# Nucleoside diphosphate kinase: a tour along the face of a helical minibinder

## The target and its site

Our target was nucleoside diphosphate kinase, the enzyme that passes phosphate between nucleoside triphosphates and diphosphates.

Target sequence: MILEDSSGQRNTSKAELRSKSKMTEQTLFVVKPDGVQRKIVGEIISRFEKRGFNIVKLKMFTFTRSMAEEFYSAHKSKPFFEELVSFITSGRVVAVVIEGNNAIATTRLMIGSTKSFEAAPGTIRGDFGLGISDNIIHASDSKESFDKEVVVLFK

The site combined greasy and charged surface. Two helices supplied P33, D34, Q37 and R38, then E83, L84, S86, F87 and S90. Around them lay loops: one with K78, P79 and F80, another with T114 and K115, and a third running from L130 to N135. R125 sat nearby.

The starting design was a 64-residue minibinder with three helices. Helix 2 lay along the middle of the site, the end of helix 1 met the P79–F80 loop, and helix 3 reached Q37, R38 and the I132–D134 loop.

Starting design: SREELEEAFRRKFREYREEFEKQGEDNPSHQVAYLWAKLKKEFGDKFKSNSEFFEMLRKVRREQ

Structures and effects alike were computed from modelled interfaces; nothing was measured by experiment. Each mutant was compared with the incumbent, the best design up to that moment.

## Helix 2 and its flanks

The first mutant carried V32F and W36F, both on helix 2. V32 had touched only target N135, while W36 had lain against target S86, F87 and S90. This mutant was a better predicted binder and became the incumbent. F32 now reached target D34 and F87 as well as N135, and F36 kept F87 and S90 but gave up S86. The larger, aromatic side chain at 32 probably covered more greasy surface, though the two mutations were not separated.

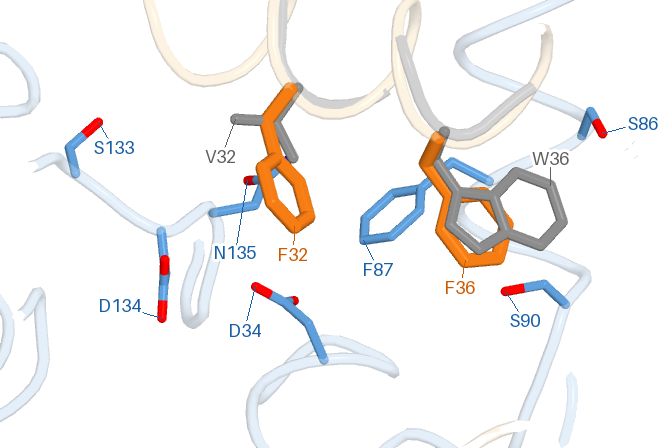
Close-up of V32F and W36F, old side chains gray, new ones orange, and target residues D34, S86, F87, S90, S133, D134 and N135 blue. Each close-up shows one of several predicted models, with close polar atoms joined by dashes; only those that persist from model to model count as bonds in the text.

Next came P28S, at the start of helix 2, with R58H on helix 3. P28 had rested on target T114 and K115. R58 had bonded to target D34 and Q37 and paired its charge with D134, despite lying near the like-charged R38. The mutant underperformed in silico, so F32 and F36 stayed without these additions. S28 gained hydrogen bonds to the backbone of T114 and D134, but H58 kept only the one to Q37 and leaned on L130. Losing arginine's full charge and reach may have cost more than the serine gained.

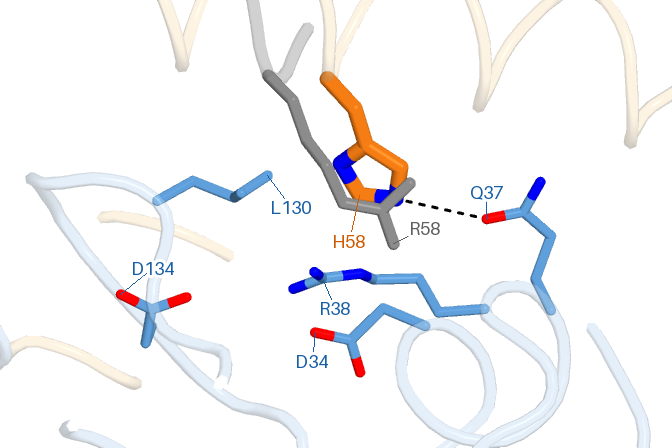
Close-up of R58H with target residues D34, Q37, R38, L130 and D134.

The following mutant combined Q23L, S29D, Y34F and S51G. Q23 had met target P79; S29 had hydrogen-bonded to target N135 through both backbone and side chain; Y34 had touched target F80 and E83; S51 had sat against target Q37. Computed binding went up, and all four mutations were carried forward. L23 still met P79, F34 kept only E83, and G51 just grazed Q37. D29 held N135 through its backbone and formed a new salt bridge with target R125. That pairing of opposite charges is a plausible contributor, but no single mutation can claim the gain.

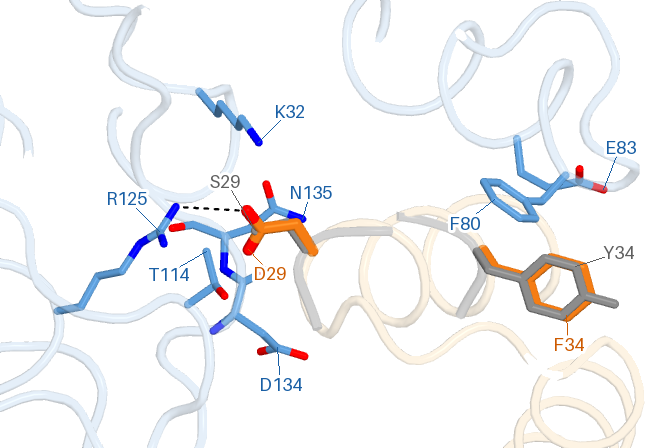
Close-up of S29D and Y34F with target residues K32, F80, E83, T114, R125, D134 and N135.

## Helix 3, the far loop and the helix 2 core

We then moved to E25D and R61H. E25, in the binder's first loop, had touched target F80. R61, on helix 3, had packed against target I132, hydrogen-bonded to that residue's backbone and formed a salt bridge with target D134. The mutant was predicted to bind about as well as the incumbent, which was kept. D25 still met F80, and H61 lay against I132 and S133. Keeping contact with the loop may have offset the lost charge pair.

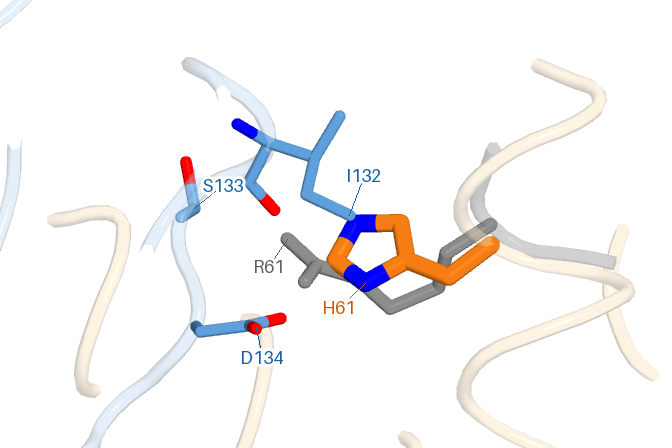
Close-up of R61H with target residues I132, S133 and D134.

A33I, F34R, F36M and G51L followed together. Small A33 had nestled against target L84 and F87, F34 against E83, and F36 against F87 and S90, while G51 had only skimmed Q37. This was a far poorer predicted binder, and the incumbent stood. The model no longer placed the mutant reliably on the target, so its new contacts could not be read. Added bulk at A33 is one possible cause, but four mutations at once leave the matter open.

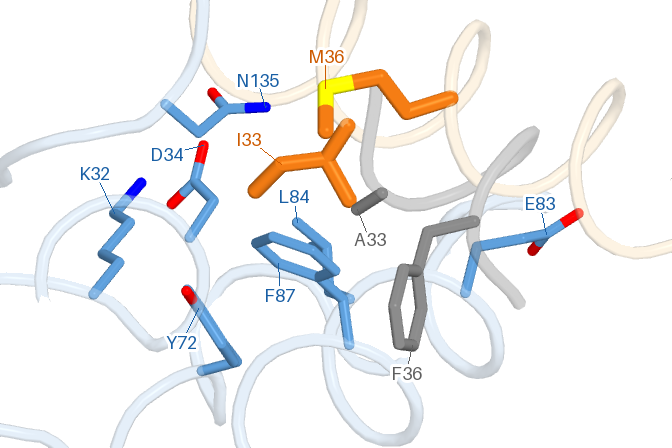
Close-up of A33I and F36M with target residues K32, D34, Y72, E83, L84, F87 and N135.

Back on helix 3, one mutant paired R58D with R61Q. R58 had hydrogen-bonded to target Q37 and to the backbone of D34, and had packed against R38; R61 had held I132 and D134 as before. The mutant was expected to reduce affinity, and neither mutation was kept. D58 did form a salt bridge with target R38, and Q61 a hydrogen bond to S133. Yet F54 of the binder lost its contact with target F87. Relieving the like charges near R38 apparently did not repay what R58 had provided.

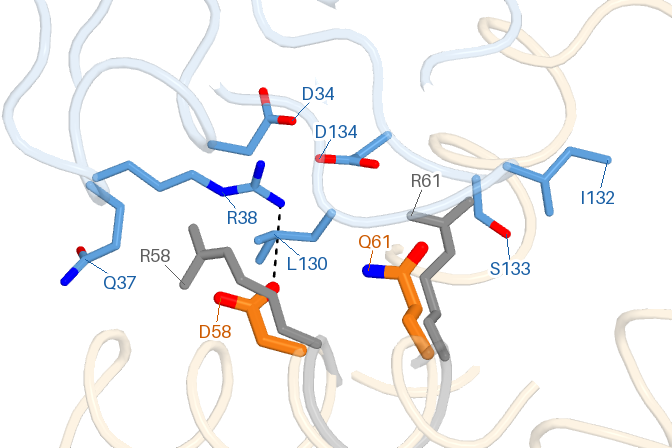
Close-up of R58D and R61Q with target residues D34, Q37, R38, L130, I132, S133 and D134.

The next mutant spread four mutations across all three helices: L23E, A37V, R61N and R62Q. L23 had met target P79, A37 target E83, and R61 the I132–D134 loop, while R62 had no steady partner. Computed binding went down sharply, leaving the incumbent in place. E23 now touched F80, V37 kept E83, N61 hydrogen-bonded to D134, and Q62 reached L130. D29 also exchanged its R125 salt bridge for one with target K32. A charged side chain at 23 suits greasy P79 and F80 poorly, which may be part of the reason.

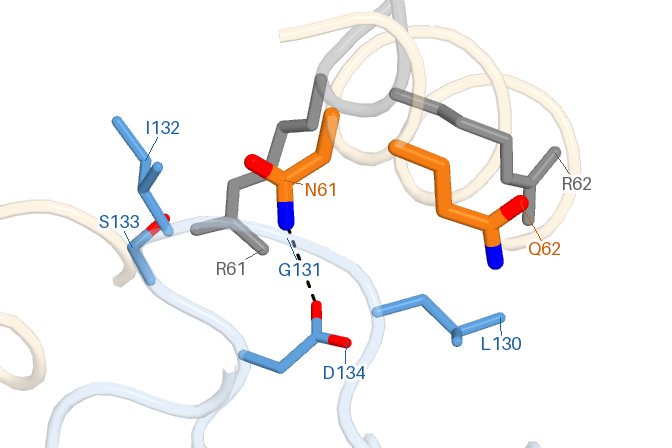
Close-up of R61N and R62Q with target residues L130, G131, I132, S133 and D134.

E25D returned beside K38I, R58L and R61Y. E25 had touched F80; K38, on helix 2, had packed against target E83 and paired with its charge; R58 and R61 had made the polar contacts already described. In silico this mutant underperformed by a wide margin, and the incumbent held. D25 gained a salt bridge with target K78, but I38 had no steady contact. L58 lay on R38 and L130, and Y61 on S133. Removing K38's positive charge opposite E83 was probably costly, though its share cannot be isolated.

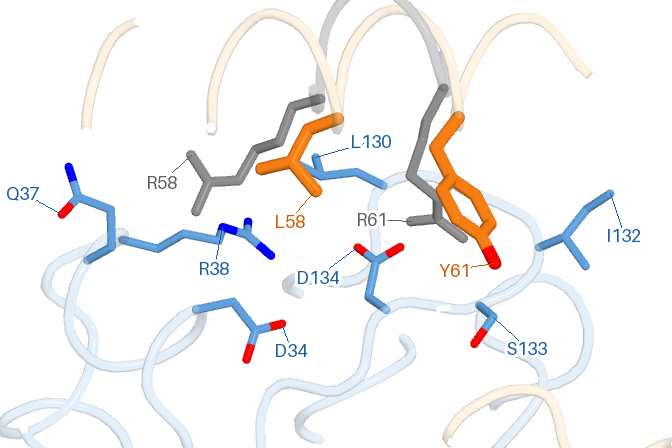
Close-up of R58L and R61Y with target residues D34, Q37, R38, L130, I132, S133 and D134.

## The F80 corner and the neighboring loop

At the end of helix 1 came L23F, joined by Q31R on helix 2. L23 had met target P79, and Q31 had touched nothing steadily. The mutant outperformed the incumbent in silico and replaced it, so F23 and R31 were carried forward. F23 now covered both P79 and F80, E25 gained a salt bridge with target K78, and F34 regained F80. R31 still had no steady contact. The broader aromatic ring at 23 is the likelier source of the gain, though the two mutations were never tested apart.

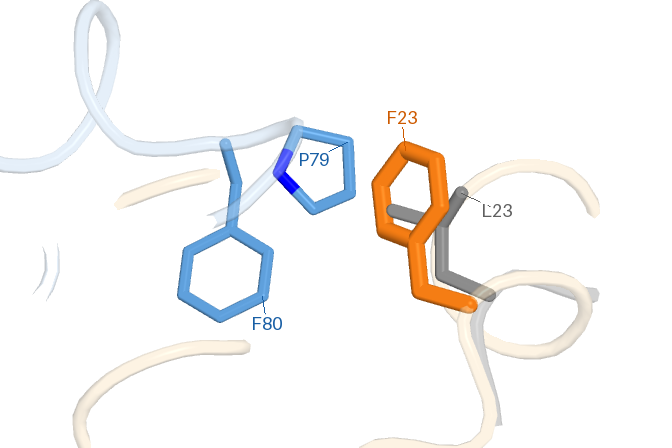
Close-up of L23F with target residues P79 and F80.

K38R and R61M were then combined. K38 had packed against and paired with target E83. R61 had hydrogen-bonded to the backbone of I132 and S133, packed against I132 and formed its salt bridge with D134. Predicted affinity was essentially unchanged, so the incumbent remained. R38 kept the salt bridge with E83, and M61 kept I132. Retaining charge at one position and greasy contact at the other may explain the tie.

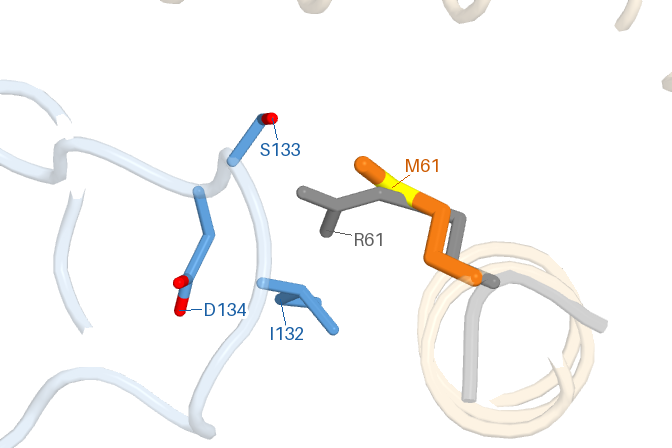
Close-up of R61M, from the mutant with K38R, with target residues I132, S133 and D134.

R61M appeared again, now with N50V near the start of helix 3. N50 had made only a glancing contact with target S90, and R61 was as just described. Again the mutant was level with the incumbent, which was retained. V50 touched nothing steadily, while M61 stayed on I132. The salt bridge between R58 and target D134 disappeared as well, so this corner seemed to tolerate some loss of charge pairing.

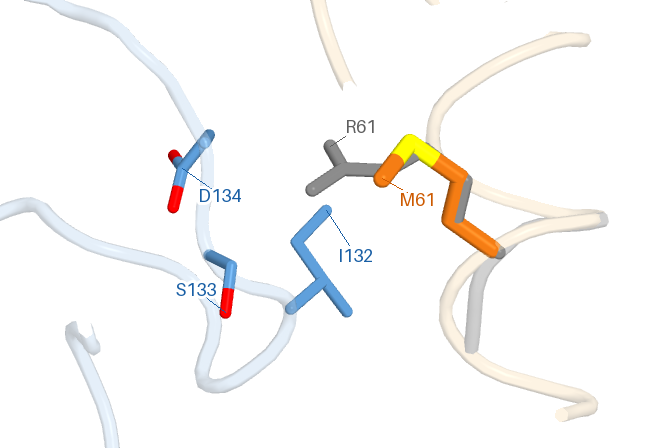
Close-up of R61M, from the mutant with N50V, with target residues I132, S133 and D134.

## Across the middle of the site once more

F32Q was paired with R62S. F32 had spanned target D34, F87 and N135, and R62 had rested on I132. This was a poorer predicted binder, and both mutations were dropped. Q32 touched only S133, and S62 had little left of its contact with I132. A polar side chain in place of an aromatic one probably gave up greasy contact with F87.

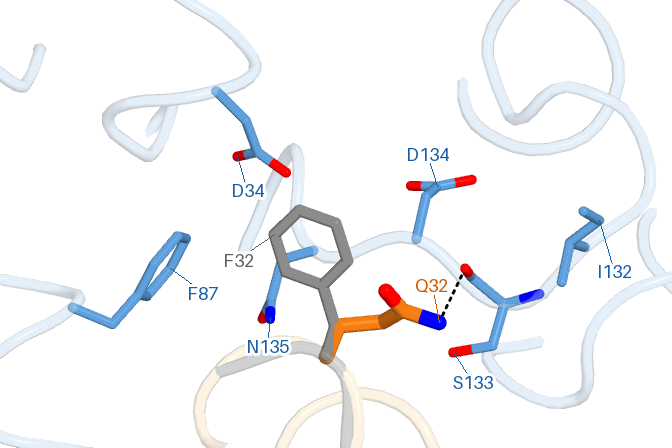
Close-up of F32Q with target residues D34, F87, I132, S133, D134 and N135.

E25D, F32V, F54V and R58N formed the next mutant. E25 had paired with K78 and touched F80; F32 had spanned D34, F87 and N135; F54, on helix 3, had packed against D34 and Q37; R58 had bonded to Q37 and paired with D134. The mutant was expected to reduce affinity greatly, and the incumbent stayed. D25 kept both contacts, but V32 met only S133, V54 only Q37, and N58 only L130. Trimming two aromatic side chains likely left less surface covered.

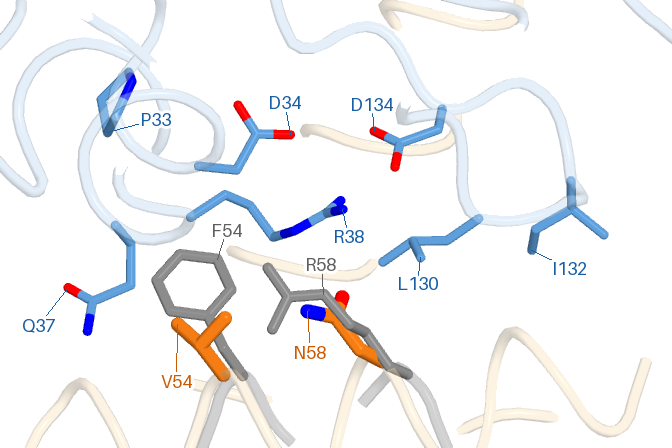
Close-up of F54V and R58N with target residues P33, D34, Q37, R38, L130, I132 and D134.

H30S, F32Y, K38Y and R61F came next. H30 had packed against target H75, F80 and L84; F32, K38 and R61 had held the middle of the site, E83 and the far loop. Computed binding fell far below the incumbent's, and nothing was carried forward. The mutant had no dependable predicted placement, so its contacts say little. Loss of K38's charge opposite E83 may have contributed.

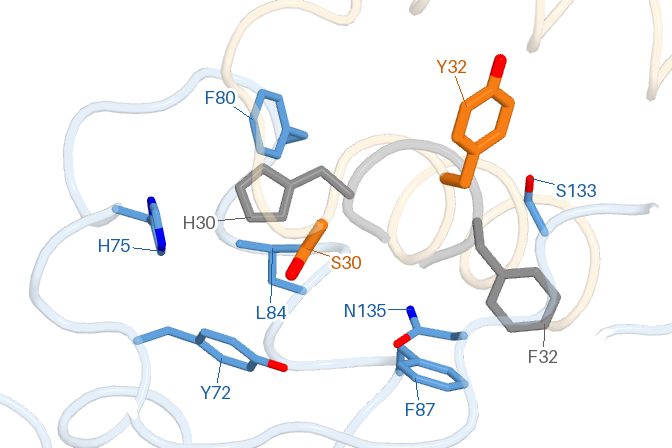
Close-up of H30S and F32Y, laid onto the earlier design's pose, with target residues Y72, H75, F80, L84, F87, S133 and N135.

Another mutant brought P28Y, H30F, A33Y and N50H. P28 had met T114 and K115, H30 had met H75, F80 and L84, A33 had met L84 and F87, and N50 had barely reached S90. It was a much poorer predicted binder, so the incumbent was unchanged. Y28 moved to I132, F30 kept H75 and F80, Y33 hydrogen-bonded to K32 and N135, and H50 bonded to the backbone of S90. Those added contacts do not explain the drop. F23 did lose P79 and E25 lost K78, perhaps because bulky Y33 disturbed the fit.

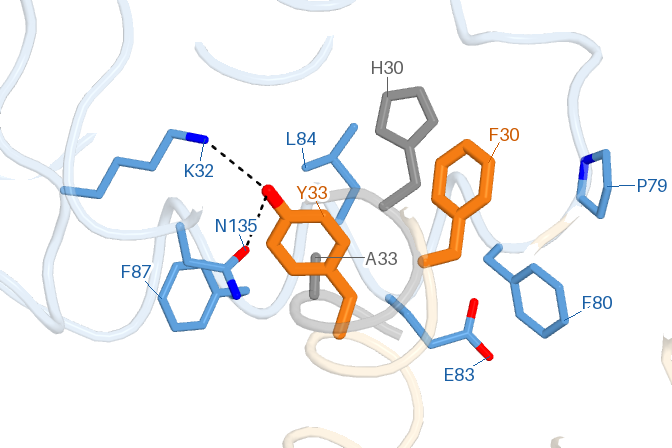
Close-up of H30F and A33Y with target residues K32, P79, F80, E83, L84, F87 and N135.

Finally, F23A, D26E, P28S and D29S were combined. F23 had covered P79 and F80, D26 had just brushed K115, P28 had packed against T114 and K115, and D29 had paired with R125 while holding N135. The mutant underperformed heavily in silico, and the incumbent survived. A23 scarcely reached F80, E26 touched nothing steadily, S28 bonded to the backbone of T114, and S29 kept a hydrogen bond to N135. Losing both the ring at 23 and the charge pair with R125 plausibly hurt.

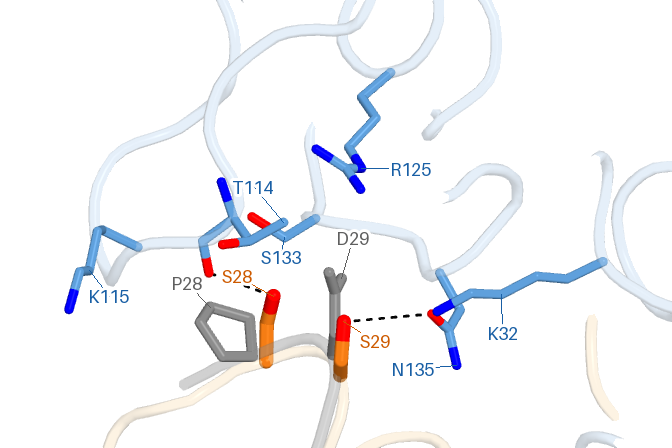
Close-up of P28S and D29S with target residues K32, T114, K115, R125, S133 and N135.

## The whole interface, and what this target wants

The best design overall was therefore the one that had gained L23F and Q31R. It was a far better predicted binder than the start, from which it differed by Q23F, S29D, Q31R, V32F, Y34F, W36F and S51G.

Final design: SREELEEAFRRKFREYREEFEKFGEDNPDHRFAFLFAKLKKEFGDKFKSNGEFFEMLRKVRREQ

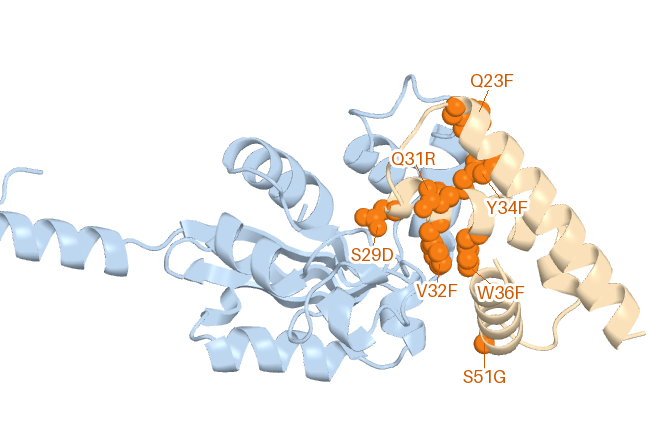
The whole final complex, target pale blue and binder pale orange, with side chains that differ from the start shown as orange spheres.

What did the predictions favor? First, aromatic side chains over the greasy patches: F23 on P79 and F80, F32 and F36 on F87. At 23, leucine and then phenylalanine arrived in better mutants, while glutamate and alanine appeared in far poorer ones. At 32, glutamine, valine and tyrosine all belonged to poorer mutants.

Second, they favored charge matched to the target: D29 facing R125, and a positive side chain at 38 facing E83. Arginine at 38 did about as well as lysine, whereas isoleucine and tyrosine came in far poorer mutants. R58 also looked worth keeping, since every replacement appeared in a poorer mutant. R61 was more forgiving: histidine and methionine were tolerated, but glutamine, asparagine, tyrosine and phenylalanine all came in poorer company.

Third, they favored keeping A33 small and leaving P28 and H30 alone. The changes to avoid were bulk at 33, charge at 23 and lost rings at 32. Most of these mutations traveled together, so these lessons are leanings, not proofs, and more contacts did not always mean stronger predicted binding.